Client: The target is bacterial bis(5'-nucleosyl)-tetraphosphatase (symmetrical).

Target sequence: MATYLIGDVHGCYDELIALLHQVEFTPGSDTLWLTGDLVARGPGSLEVLRYVKSLGDCVRLVLGNHDLHLLAVFAGISRNKPKDRLTPLLEAPDADELLNWLRRQPLLQVDEEKKLVMAHAGITPQWDLQTAKDWRARC

Starting nanobody: QVQLAESGGGLVQPGGSLRLSCSASGGTSRILRMGWYRQAPGKQRELVASIGIRLLGITNYADSVKGRFTISRDNVEKRVYLEMNNLKPEDTAVYYCNAYTATGDYWGQGTQVTVSS

Predicted complex (target, then binder):
Amino acid sequence: MATYLIGDVHGCYDELIALLHQVEFTPGSDTLWLTGDLVARGPGSLEVLRYVKSLGDCVRLVLGNHDLHLLAVFAGISRNKPKDRLTPLLEAPDADELLNWLRRQPLLQVDEEKKLVMAHAGITPQWDLQTAKDWRARC
Amino acid sequence: QVQLAESGGGLVQPGGSLRLSCSASGGTSRILRMGWYRQAPGKQRELVASIGIRLLGITNYADSVKGRFTISRDNVEKRVYLEMNNLKPEDTAVYYCNAYTATGDYWGQGTQVTVSS
Repeated sequence: MATYLIGDVHGCYDELIALLHQVEFTPGSDTLWLTGDLVARGPGSLEVLRYVKSLGDCVRLVLGNHDLHLLAVFAGISRNKPKDRLTPLLEAPDADELLNWLRRQPLLQVDEEKKLVMAHAGITPQWDLQTAKDWRARC
Repeated sequence: QVQLAESGGGLVQPGGSLRLSCSASGGTSRILRMGWYRQAPGKQRELVASIGIRLLGITNYADSVKGRFTISRDNVEKRVYLEMNNLKPEDTAVYYCNAYTATGDYWGQGTQVTVSS
């Protein structure tokens, strides 16, 4: 039973899967923490979201800047940037389901038992809850 | 291909009202935002009103039409509407429906609105 922390996936689905396979990540036994920016730049943003959503309670994630940009584009308040390679995701048949799931994900994760706080800017096991609340107030 | 069809234009006296309708077909799940633009002779096409389609129905209006025009959507019938009240001669233009997708914009053929006594 292990906890793995991965940052800045940026649509790199094949690389994510290869890494998880190499470390023998076991859904249901192991936990995956994702620091945000799951999407954009890489070619596999759709596949990343589908996979991460499928992990259910095995995963804990926070939203990053590119995840928020995706949500803004999907809501029609920002224009798509072709370099981000988001078009396959935006036009996928399950886009509504995936993006409604994504928009409910937090900007901050706290595990009081492990004394762990995660935000997109970083993960620190030495932060306490008072420090984490002060961080959110300034955002 | 997204295809847009406008209706509801016409001739109306100042102070009158019109309701424009735009129906979308072909790939409508790709549409992120819909709206209305207008173009008067010798002028550039300008935004009149737009509304978000997928997550939130966030509206945006040109300053010149705020309080007089209302955009709405009907997701069941795949339509957007523009209610135009208290029409003025300067509202005279061809009104175009627009749909924004991840790969670009699609446009209707336009419907003429003429406000004249």

Consultant: All structures and binding outcomes here are predictions from modelled complexes, not measurements.

Client: Numbering each chain sequentially, rate the binder swaps G52R and L56E, in CDR2, as positive, negative or null for affinity.

Consultant: Strongly negative, by prediction. Both original residues just graze target A75, and the variant has no reliable placement. Arginine may not fit where glycine sits, but the two effects aren't separated.

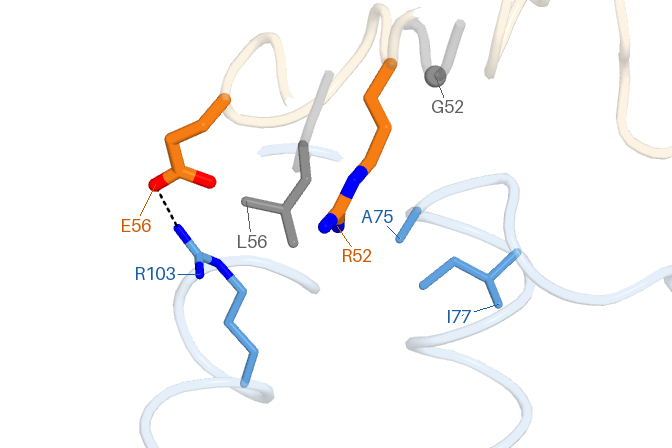
G52R and L56E near target A75, I77 and R103, with old side chains gray, new ones orange and target residues blue. The close-ups each come from a single predicted structure, whose polar contacts are dashed; the text counts only contacts that most of the models share.

Client: Say we engineer R54M and L55F into CDR2. Gain, loss or no real change?

Consultant: A predicted gain, making this the working design. Binder M54 keeps the contact with target F74 but gives up a salt bridge to D96. Binder F55 retains leucine's contacts with target F74, A75 and R103 and adds L71, L99 and N100, so the ring plausibly fills this helical patch better. Elsewhere, binder R30 trades its salt bridge with target E91 for F74 packing and backbone hydrogen bonds, and binder A102 leaves target T87.

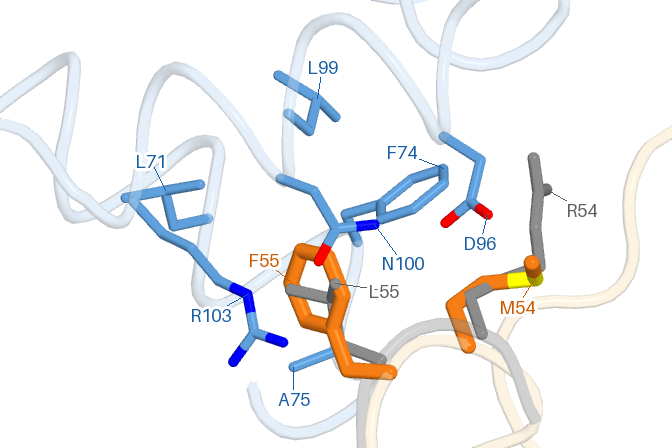
R54M and L55F with target L71, F74, A75, D96, L99, N100 and R103.

Client: Could Y100N with D105I, in CDR3, weaken the interaction?

Consultant: Yes, it is expected to weaken it greatly. Binder Y100 rests against target R79 and hydrogen-bonds to the N80 backbone, while binder D105 pairs with R79's charge. Removing both partners of that arginine may be why no convincing complex emerges.

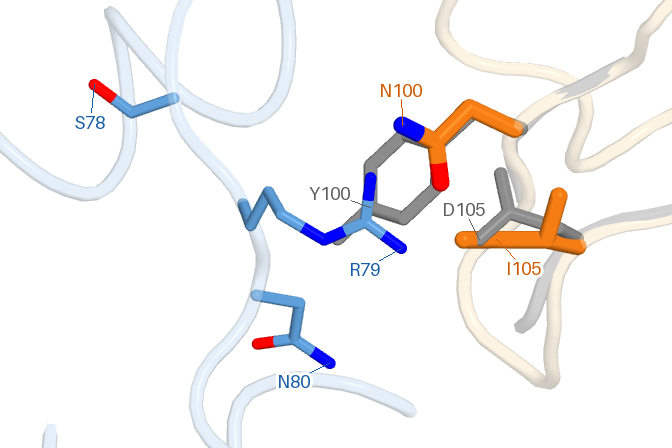
Y100N and D105I overlaid on the earlier pose, beside target S78, R79 and N80.

Client: I need a binder at least as good as the working design. Does Y100I alone clear that bar?

Consultant: No, it is predicted to fall far short, with no dependable binding position. Isoleucine cannot make tyrosine's side-chain hydrogen bond to target N80, which may matter in this sequence context.

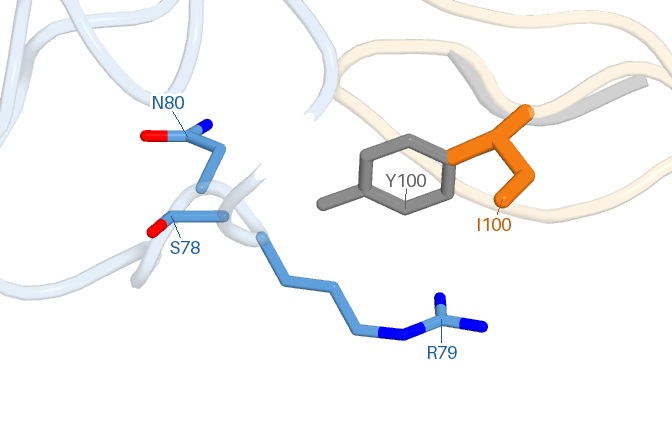
Y100I beside target S78, R79 and N80.

Client: How would you characterise the impact of Y100I plus R33Q, in CDR1, on the bound state?

Consultant: The modelled bound state is stabilised, and both swaps carry forward. Like arginine, binder Q33 touches target G76 and hydrogen-bonds to its backbone. Binder I100 still meets target R79 but lacks the N80 bond, while binder M54 and A102 pick up target D96 and T87, respectively.

So R33Q makes I100 acceptable, though the contacts don't show why. Perhaps removing a positive charge near the target's R79 loop eases repulsion.

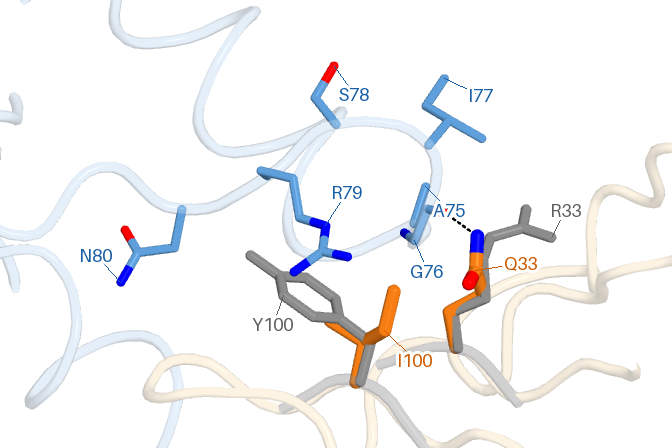
R33Q and Y100I along target residues A75 to N80.

Client: Is the variant with T28Q and L32E, in CDR1, going to bind worse?

Consultant: Yes, far worse in the prediction, which finds no settled pose. Binder T28 only brushes target E91, but binder L32 lies against target V73 and F74. A charge on that greasy surface is the likelier cause, although neither swap is isolated.

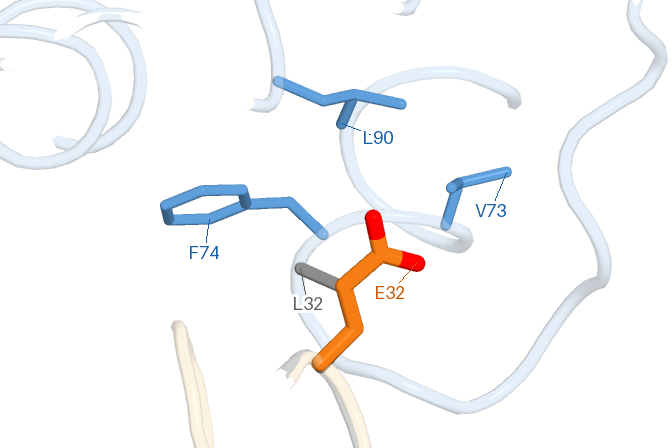
L32E overlaid on the earlier pose, with target V73, F74 and L90.

Client: Rate R30K in CDR1, together with G52F, as positive, negative or null.

Consultant: Very negative, most likely, as the model cannot place it confidently. Binder R30 leans on target F74 and hydrogen-bonds to the L90 and A92 backbones, a network lysine would struggle to reproduce. Phenylalanine also adds bulk beside target A75. Either could be responsible.

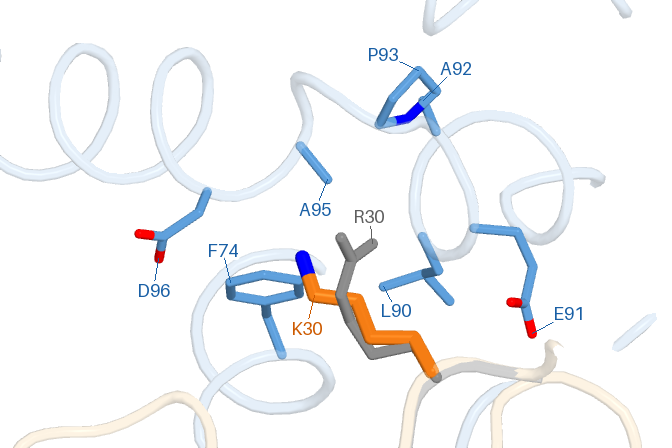
R30K overlaid on the earlier pose, near target F74, L90, E91 and A92.

Client: Say we revert two positions, with F55L and I100Y. Gain, loss or no real change?

Consultant: A large predicted loss. Binder Y100 recovers its hydrogen bond to target N80, but binder L55 reaches only target F74 and A75, letting go of L71, L99, N100 and R103. That lost packing is the more obvious suspect.

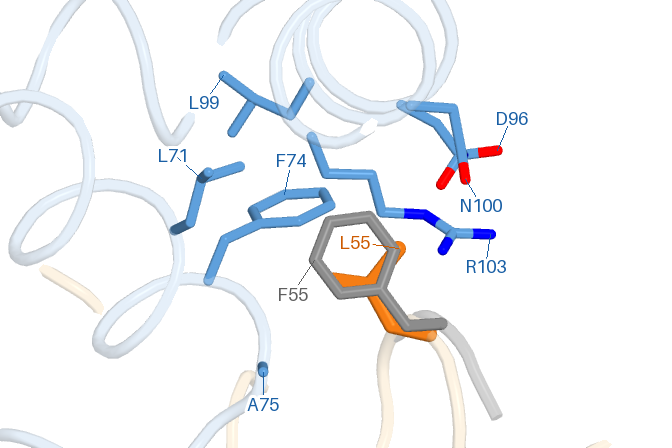
F55L with target L71, F74, A75, L99, N100 and R103.

Client: Could G52Y by itself weaken the interaction?

Consultant: Yes, severe weakening is predicted, with no trustworthy pose. Glycine hardly contacts target A75, so its value probably lies in leaving room or permitting a particular backbone shape. That would also fit the arginine and phenylalanine variants.

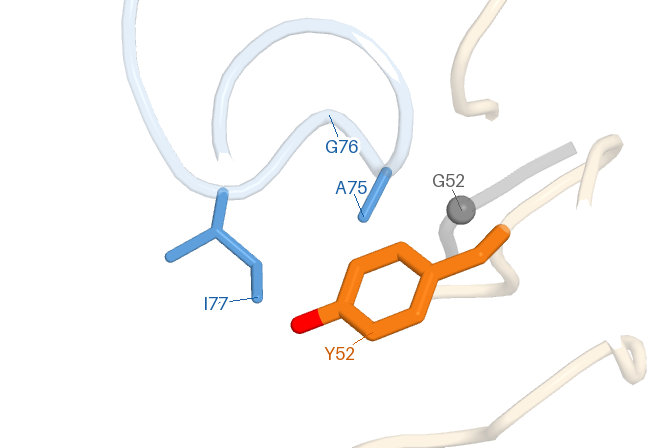
G52Y beside target A75, G76 and I77.

Client: I need to at least equal the working design. Does M54R manage that?

Consultant: Yes, it is predicted to match it, so M54 stays. Arginine keeps the contact with target F74 and restores the D96 salt bridge. Meanwhile, binder R30 returns to its salt bridge with target E91, losing F74 packing and some backbone hydrogen bonds. These changes may cancel out.

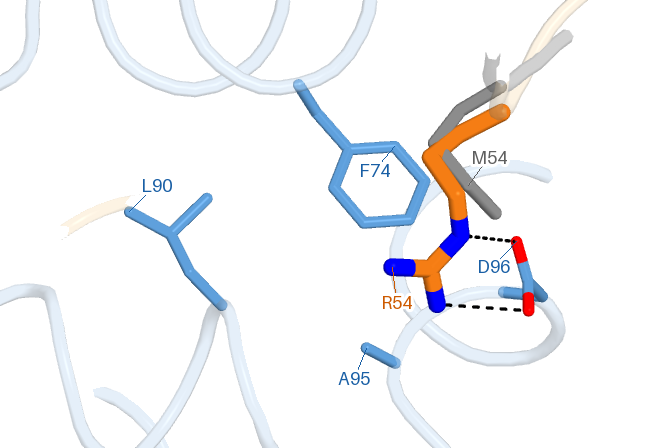
M54R with target F74, L90, A95 and D96.

Client: What does L56D do to the bound state?

Consultant: It stabilises the modelled complex and joins the working design. Leucine has no consistent target contact here, whereas aspartate forms a salt bridge with target R103. This suggests that G52R, more than the similarly acidic L56E, was the trouble in that earlier pair.

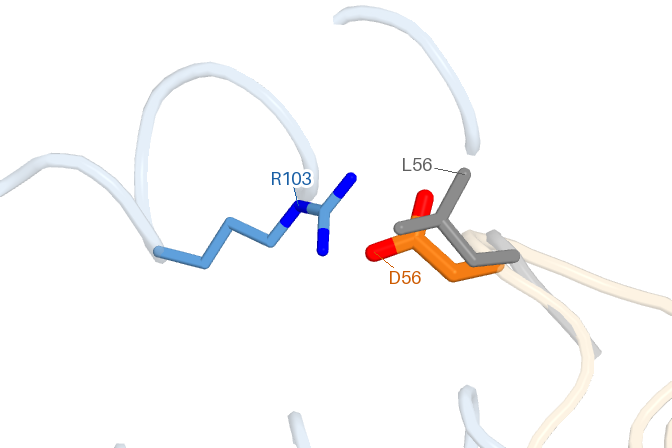
L56D and target R103.

Client: Is the L32R variant going to bind worse?

Consultant: Yes, it is expected to be much worse. Leucine's contact with target F74 gives way to an uncertain pose. Variants with either charge here fare badly, suggesting a need for a nonpolar side chain.

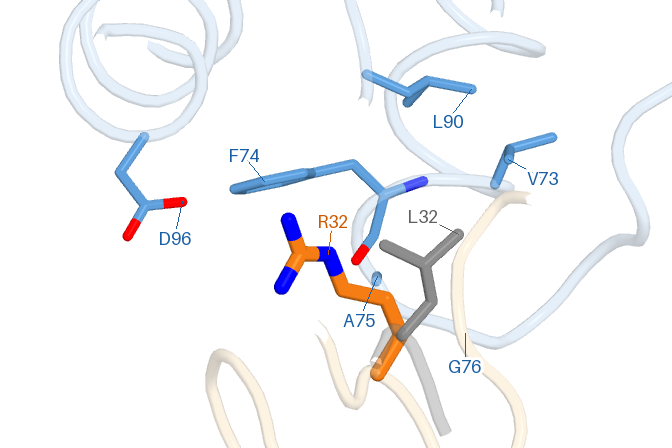
L32R near target V73, F74, L90 and D96.

Client: Rate A102L, in CDR3, for affinity: positive, negative or null?

Consultant: Sharply negative in the prediction, with no credible docking. Alanine tucks against target T87 and L90 while its backbone hydrogen-bonds to target N80. Leucine is probably too large for such a close approach.

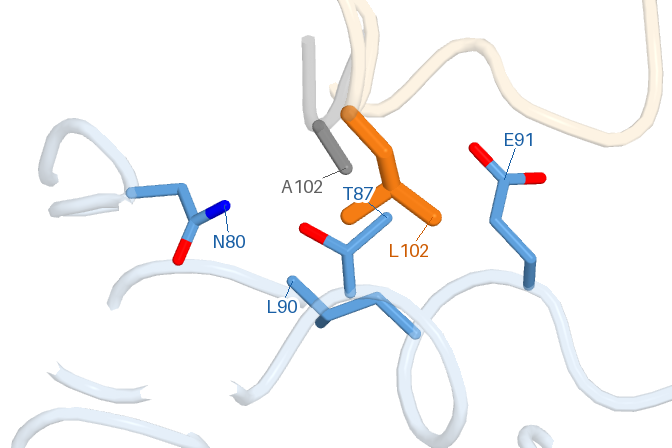
A102L overlaid on the earlier pose, with target N80, T87, L90 and E91.

Client: Say we put I58F into CDR2. Gain, loss or no real change?

Consultant: No real change is predicted, and I58 stays. Either side chain sits against target I77, so the ring seems to add little, even though binder L32 gains a contact with target V73.

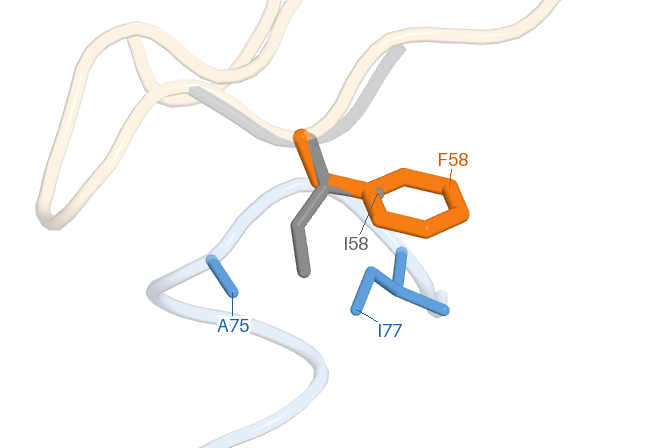
I58F beside target A75 and I77.

Client: Could F55I with I100V weaken the interaction?

Consultant: Yes, by a wide computed margin. Binder V100 still touches target R79, but binder I55 loses target L71, L99 and N100. Binder R30 and M54 also slip off target F74 and D96, respectively. The contacts point toward position 55 without clearing valine.

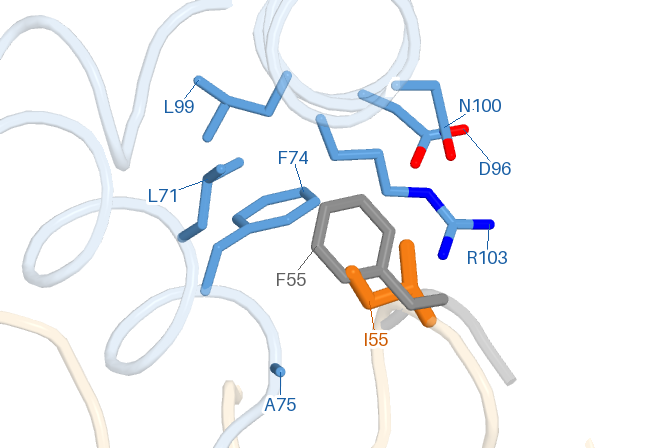
F55I with target L71, F74, A75, L99, N100 and R103.

Client: Does a variant with G52W and M54H at least match the working design?

Consultant: No, it is predicted to fall well below it, without a reliable pose. Histidine may disturb methionine's packing against target F74 and D96, but tryptophan beside target A75 fits the pattern of every bulky replacement for binder G52.

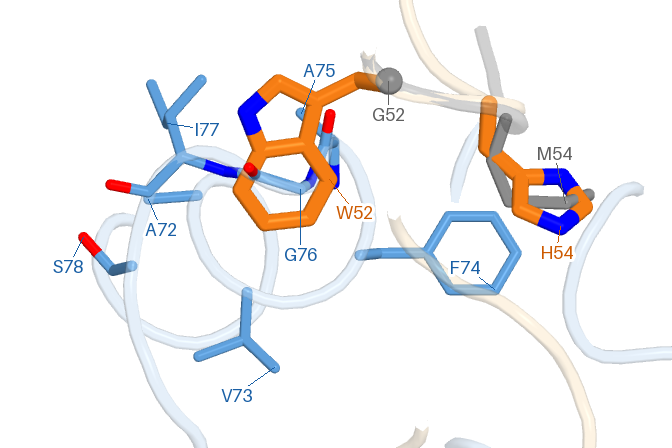
G52W and M54H overlaid on the earlier pose, along target A72 to S78.

Client: How would you characterise the impact of F55I alone?

Consultant: The modelled bound state is greatly destabilised. Isoleucine holds target F74 and R103 but loses L71, A75, L99 and N100, and binder R30 and M54 again shed contacts. This swap does harm without I100V, probably because a short, branched side chain cannot span the ring's patch.

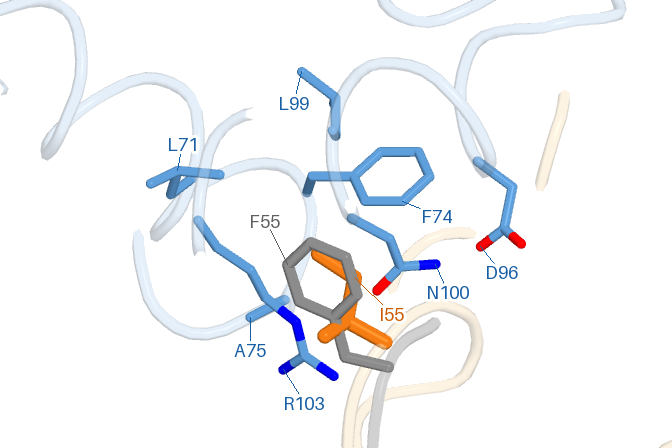
F55I alone, with target L71, F74, A75, L99, N100 and R103.

Client: Which design comes out best overall?

Consultant: The one carrying R33Q, R54M, L55F, L56D and Y100I. It is predicted to bind far better than the start, with a confidently modelled interface.

Its sequence: QVQLAESGGGLVQPGGSLRLSCSASGGTSRILQMGWYRQAPGKQRELVASIGIMFDGITNYADSVKGRFTISRDNVEKRVYLEMNNLKPEDTAVYYCNAITATGDYWGQGTQVTVSS

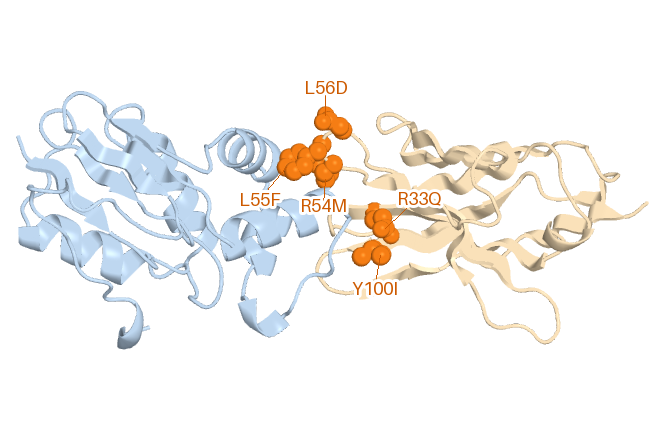
The final complex, with the target pale blue, the binder pale orange and side chains changed from the start as orange spheres.

Client: What does this target want from a binder?

Consultant: The predictions favor nonpolar packing around target F74, supplied by the binder's aromatic F55 and its L32, with an acidic binder D56 facing target R103. Binder position 54 accepts methionine or arginine, and 58 accepts isoleucine or phenylalanine.

Around that core, they favor keeping binder R30 for hydrogen bonds to the target backbone, a small binder A102 against target T87 and L90, and binder D105 opposite target R79. Binder I100 also meets that arginine, but is favored only alongside binder Q33, which bonds to target G76.

They disfavor bulk at binder positions 52 and 102, charge at 32, smaller aliphatic side chains at 55, and stripping target R79 of both its partners.